User: The target is a DUF6884 domain-containing protein from Cupriavidus.

Target sequence: MLMLSTTQLPLFPLAPTLCNDTAEPALLLMACSGSKLDRDARAIDLYRGVMYQSYRAHLRTDAAPSVLILSARHGFLHPDTEIAPYDERMTRQRADEMMADLSSYLRPRAWPTRVGSVMLAGGAEYRRVMRAALARRYGPTLPVLQESYGGIGMQRSQLGAFLAGLKPAFRDQIGQHANGTPIFRAYGRIVAGDVATLRYRAAPALPPRQARVLSVFNGPSGPTADVEVEDLVRGRTRICPRWVSVADLHTSTKEPA

Starting minibinder sequence: MSEEEKERKEKIKKALEKLRKKRLKEAMEELEKTKDDEEKAIRLLEEMIAFEESFKFAMSSLD

Advisor: Every structure and effect discussed here is predicted, and none comes from measurement.

User: What does p.Arg43Tyr do to the binder?

Advisor: It is computed to be unfavorable. Arg43, on the binder's second helix, rests against target Asp231, whereas the tyrosine design has no reliable placement. A bulky, uncharged ring may suit that acidic neighbor less well. The starting sequence remains the working design.

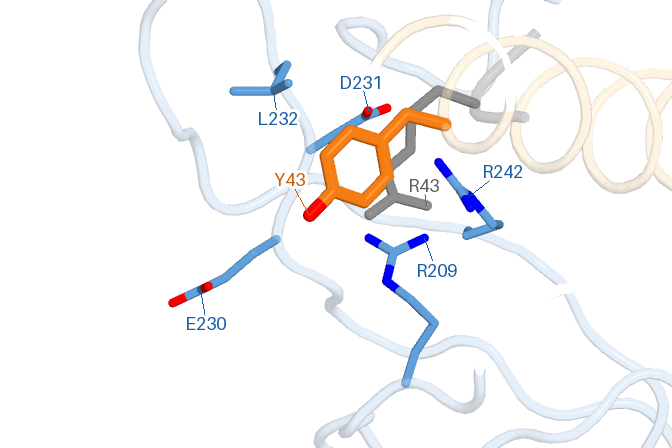
The p.Arg43Tyr replacement near target Asp231 and Arg242, with the old side chain gray, the new one orange and target residues blue. The close-ups each come from a single predicted structure, whose polar contacts are dashed; the text goes by what most predictions agree on, which may be fewer bonds.

User: What about p.Arg43Leu with p.Glu46Gln?

Advisor: The pair is predicted to be deleterious and is dropped. Binder Glu46, a turn along from Arg43, touches target Tyr200 and forms salt bridges with Arg209 and Arg242, though it lies near the like-charged Asp231. With both binder charges removed, the binding mode is uncertain, and neither replacement can be blamed alone.

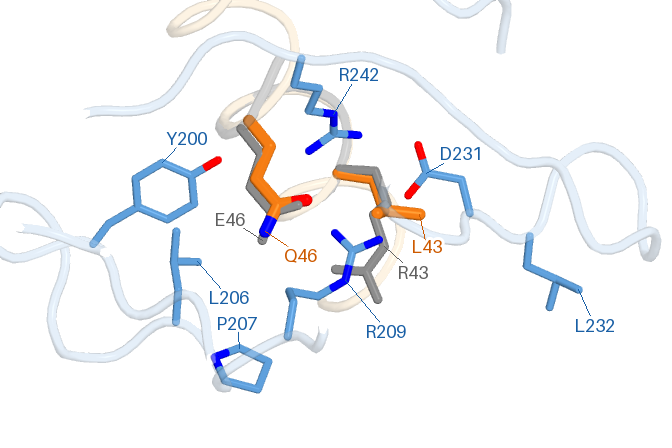
Replacements p.Arg43Leu and p.Glu46Gln, laid onto the earlier pose, near target Tyr200, Arg209, Asp231 and Arg242.

User: How does p.Glu53His fare?

Advisor: This replacement is computed to be favorable and enters the working design. On the second helix, Glu53 hydrogen-bonds to target Ser221; histidine instead lies against the target strand at Trp243, Val244 and Ser245. The binder shifts, bringing its Ser60 against target Pro220 and giving up contacts with target Leu9 and Leu11. The ring's fit against the strand plausibly outweighs those losses.

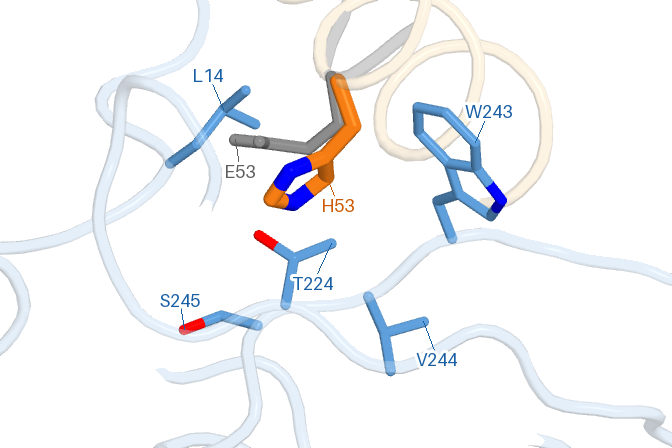
The p.Glu53His site beside target Trp243, Val244 and Ser245, with the old binder laid onto the new pose.

User: And p.Ile42Asn?

Advisor: It is predicted to be beneficial, so it is carried forward. Binder Ile42 touches Leu206 and Pro207 in a target loop, while asparagine keeps only Leu206. The pose moves, and binder Lys56 leaves target Pro220. These lost contacts do not explain the gain.

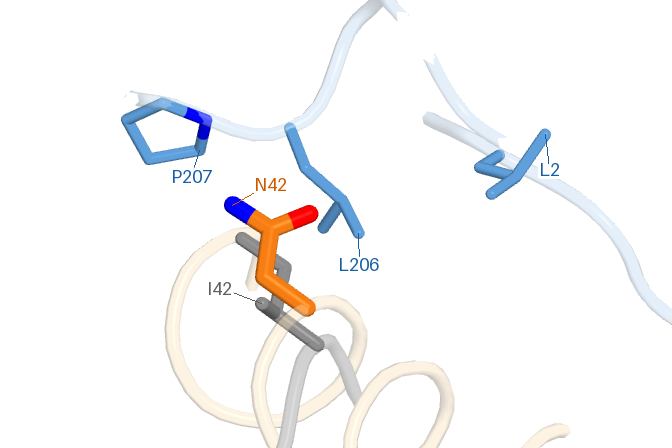
The p.Ile42Asn site with target Leu2, Leu206 and Pro207.

User: What happens with p.Glu46Gln alone?

Advisor: The effect is computed to be strongly unfavorable. Binder Glu46 now sits against target Tyr200 and Leu206 and pairs with Arg209. Glutamine has a similar shape but no charge, and the design cannot be placed reliably, suggesting that the salt bridge matters in this working design. Glu46 stays.

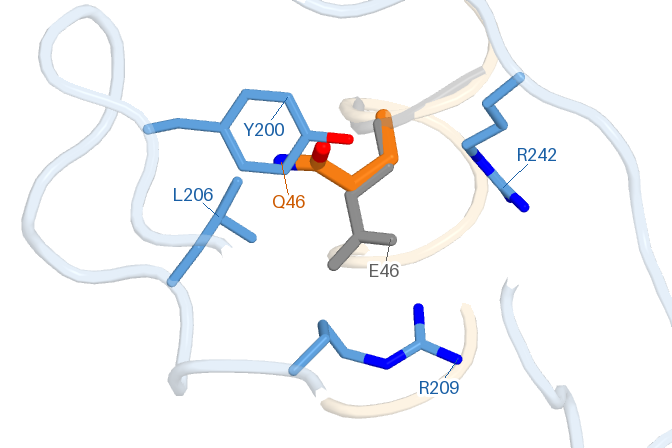
Replacement p.Glu46Gln, laid onto the earlier pose, among target Tyr200, Leu206, Arg209 and Arg242.

User: How about p.Lys35Arg plus p.Ala50Lys?

Advisor: Together they are predicted to be highly deleterious, and neither is kept. Lys35, in the binder's loop, has no lasting target contact, while Ala50 sits against target Arg242. No clear binding mode emerges afterward. A long, positive lysine could crowd and repel that arginine, although its effect is not isolated.

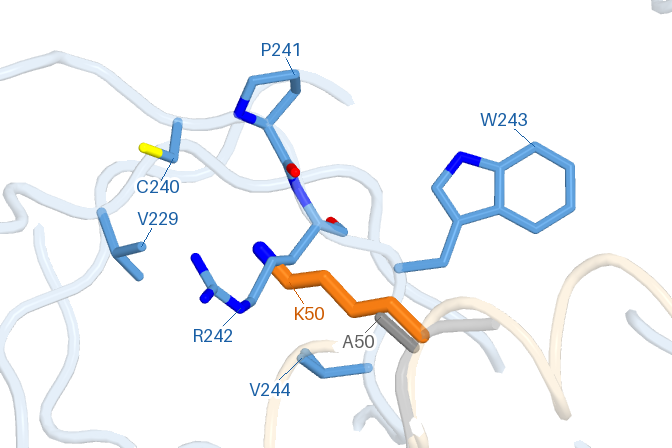
Replacement p.Ala50Lys, laid onto the earlier pose, near target Arg242, Trp243 and Val244.

User: What does p.Glu52Met do?

Advisor: It is predicted to be neutral and is not adopted. Neither side chain at this second-helix position engages the target steadily, which may be why it matters little. The pose shifts, bringing binder Glu47 near the similarly negative target Asp231.

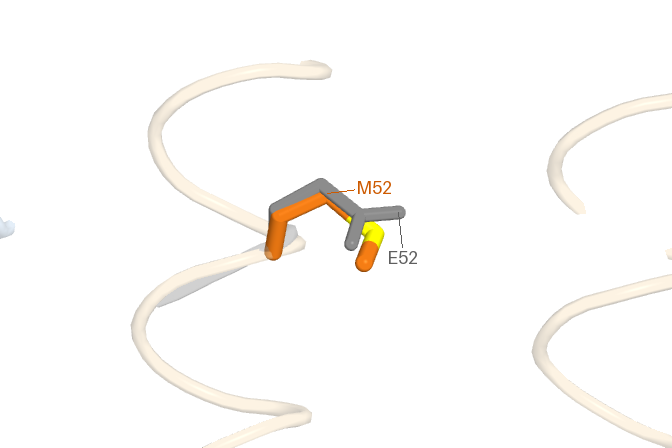
The p.Glu52Met site, with the old binder laid onto the new pose and no target residue close enough to draw.

User: And p.Arg43Asn combined with p.Leu45Phe?

Advisor: That design is computed to be very unfavorable and is set aside. Binder Arg43 meets target Asp231, and binder Leu45 meets target Leu206; after the replacements, the complex is poorly defined. Lost charge, added aromatic bulk or both could be responsible.

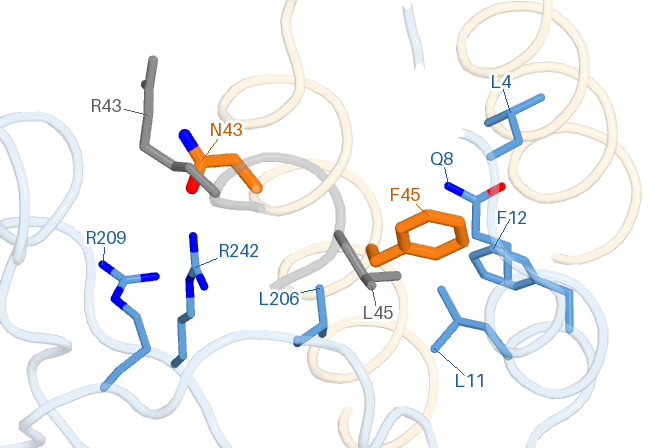
Replacements p.Arg43Asn and p.Leu45Phe with target Phe12, Leu206, Arg209 and Arg242.

User: What comes of p.Glu46Met?

Advisor: A strongly deleterious effect is predicted, so glutamate remains. Methionine could in principle cover target Tyr200 and Leu206, but it cannot reproduce the salt bridge to Arg209, and no dependable pose is found. This working design again seems to rely on that charge.

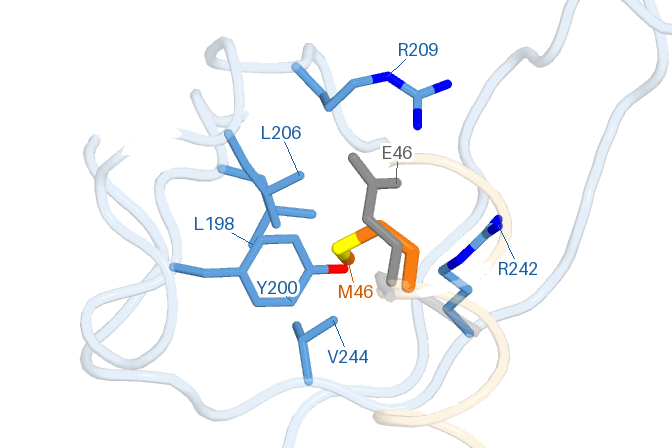
Replacement p.Glu46Met, laid onto the earlier pose, near target Tyr200, Leu206 and Arg209.

User: How does p.Ser61Thr turn out?

Advisor: It is computed to be highly unfavorable, and serine is retained. Ser61, near the end of the binder's second helix, touches target loop residue Asn179. Threonine leaves the binder's placement uncertain. Its extra methyl group may crowd the loop, or its branching may strain the helix.

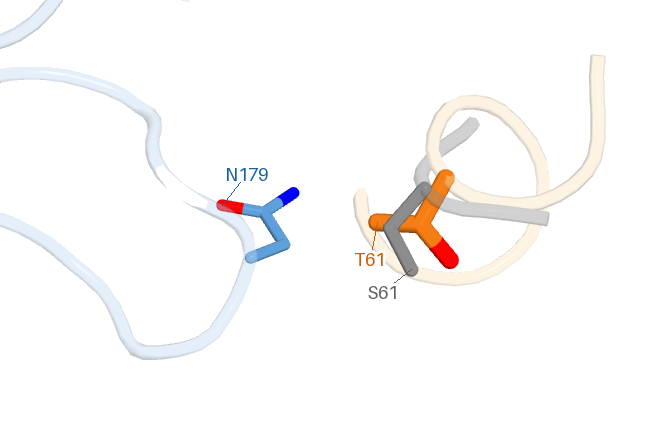
The p.Ser61Thr site beside target Asn179.

User: What about p.Arg43His with p.Ala50Ser?

Advisor: The pair is predicted to be beneficial, and both join the working design. Histidine preserves the contact with target Asp231. Serine still fits against target Arg242 and adds a hydrogen bond to the backbone of Trp243. A small hydroxyl-bearing side chain may suit this strand, but the credit cannot be divided between the replacements.

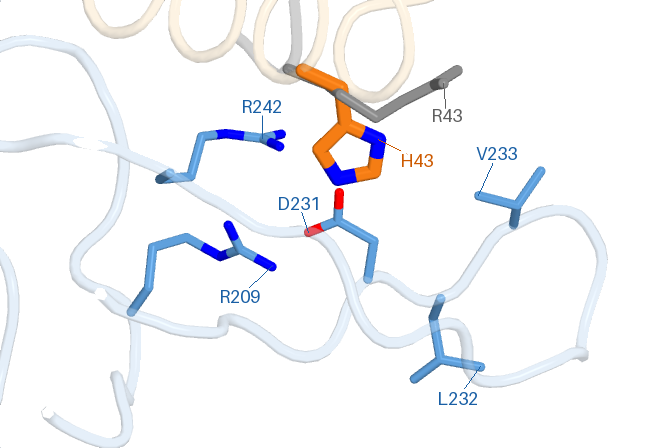
The p.Arg43His site with target Arg209, Asp231 and Arg242.

User: What does p.Glu46Met do in this working design?

Advisor: Here it is predicted to be neutral. Methionine keeps glutamate's packing against target Tyr200, Leu206 and Arg209 without the salt bridge. As the pose shifts, binder His43 leaves target Asp231 to touch Val233 and hydrogen-bond to Arg242, and binder Glu39 bonds to the backbone of target Gly235. These contacts may compensate, so the need for the charge appears to depend on context. Glu46 is kept.

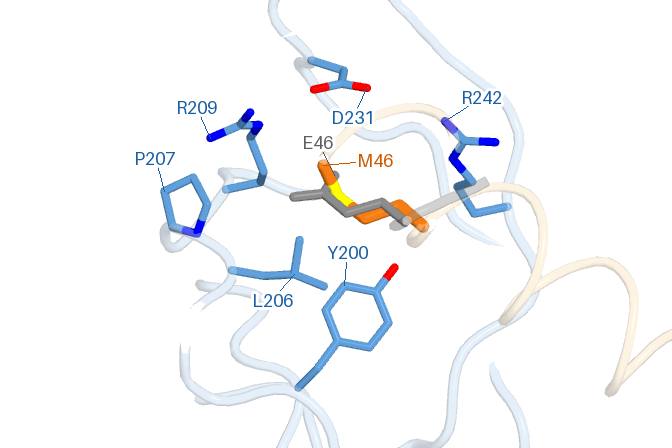
Replacement p.Glu46Met among target Tyr200, Leu206, Arg209 and Arg242.

User: And p.Ile49Phe?

Advisor: The computed effect is neutral, leaving the working design unchanged. Binder Ile49 touches target Tyr200, and the larger phenylalanine also reaches Ala202 and Ala203. In the shifted pose, binder His43 and His53 hydrogen-bond to target Arg242 and the Ser245 backbone, respectively, while binder Glu46 loses target Leu206. The added contacts bring no clear gain.

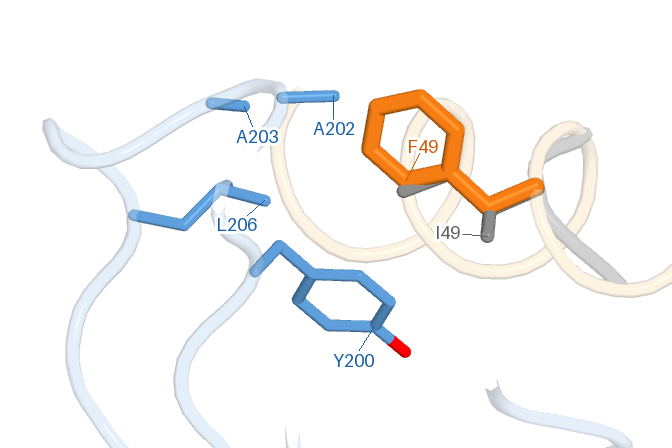
The p.Ile49Phe site near target Tyr200, Ala202 and Ala203, with the old binder laid onto the new pose.

User: How does p.Glu46Arg fare?

Advisor: It is predicted to be severely deleterious and is discarded. Arginine still touches target Tyr200, forms a salt bridge with Asp231 and bonds to the Pro207 backbone. However, it trades glutamate's pairing with target Arg209 for a positive charge beside both Arg209 and Arg242. The binder moves, and its Ser61 loses a hydrogen bond to target Asn179. Repulsion probably outweighs the new interactions.

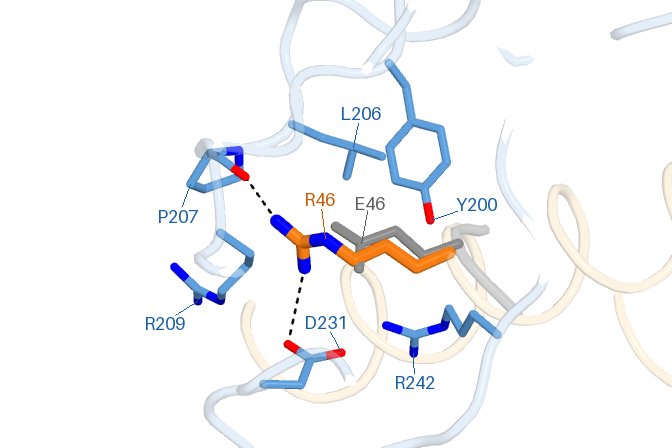
Replacement p.Glu46Arg among target Pro207, Arg209, Asp231 and Arg242.

User: What of p.Asp36Pro together with p.Glu46Asn?

Advisor: This design is computed to be strongly unfavorable and goes no further. Binder loop residue Asp36 has no stable target contact, whereas Glu46 engages target Tyr200, Leu206 and Arg209. The new design has no trustworthy pose. Short, uncharged asparagine may lose both packing and pairing, though proline could also distort the loop.

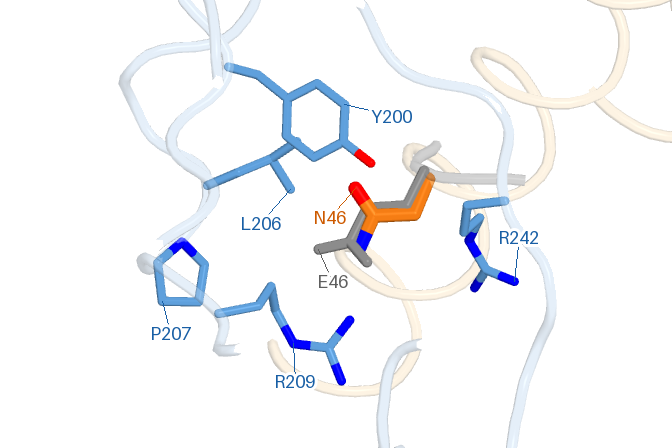
Replacement p.Glu46Asn, laid onto the earlier pose, near target Tyr200, Leu206 and Arg209.

User: And p.Asn42Glu?

Advisor: It is predicted to be deleterious, so asparagine stays. Glutamate keeps the contact with target Leu206 and adds Pro207 as the pose shifts. Isoleucine also touches both and also trails asparagine, hinting that reaching Pro207 goes with a less suitable pose, but the cause is unclear.

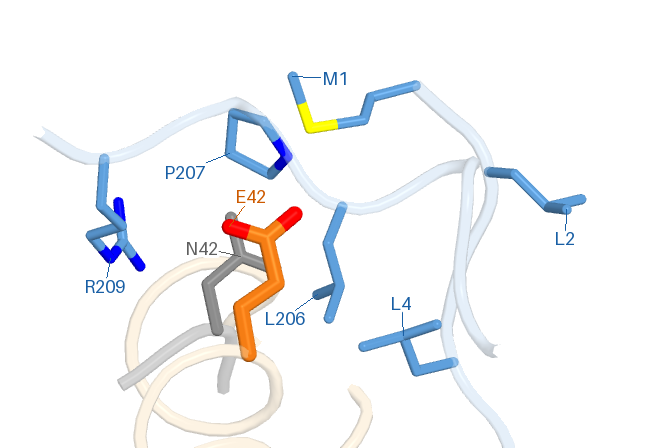
The p.Asn42Glu site with target Leu206, Pro207 and Arg209.

User: Which design is best overall?

Advisor: The working design carrying p.Ile42Asn, p.Arg43His, p.Ala50Ser and p.Glu53His is computed to be far more favorable than the start, and its interface is predicted with confidence.

Final sequence: MSEEEKERKEKIKKALEKLRKKRLKEAMEELEKTKDDEEKANHLLEEMISFEHSFKFAMSSLD

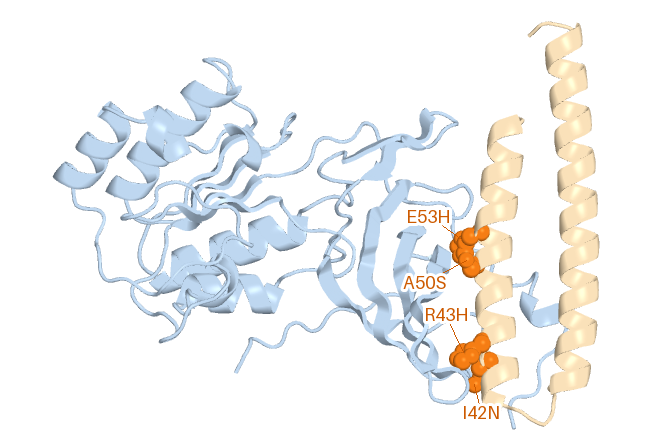
The whole final complex, with the target pale blue, the binder pale orange and side chains that differ from the start as orange spheres.

User: What does this target want from a binder?

Advisor: The predictions favor an interface carried mainly by the second helix. Along the target strand from Arg242 to Ser245, they favor histidine at binder position 53 and a small residue at 50, where serine bonds to the backbone. Serine's benefit is seen only together with binder His43, which faces target Asp231.

Around target Tyr200, Leu206 and Arg209, the favored binder has asparagine at 42, leucine at 45, isoleucine or phenylalanine at 49, and glutamate at 46, where methionine is tolerated only with His43 and Ser50 present. Binder Ser61 bonds to target Asn179. Binder Phe57, never replaced, nestles among target residues including His177, Phe217 and Trp243.

The predictions argue against arginine or glutamine at binder position 46, tyrosine at 43, glutamate at 42 and threonine at 61. Lysine at 50, asparagine at 46 and phenylalanine at 45 are also suspect, though each appears only alongside another replacement.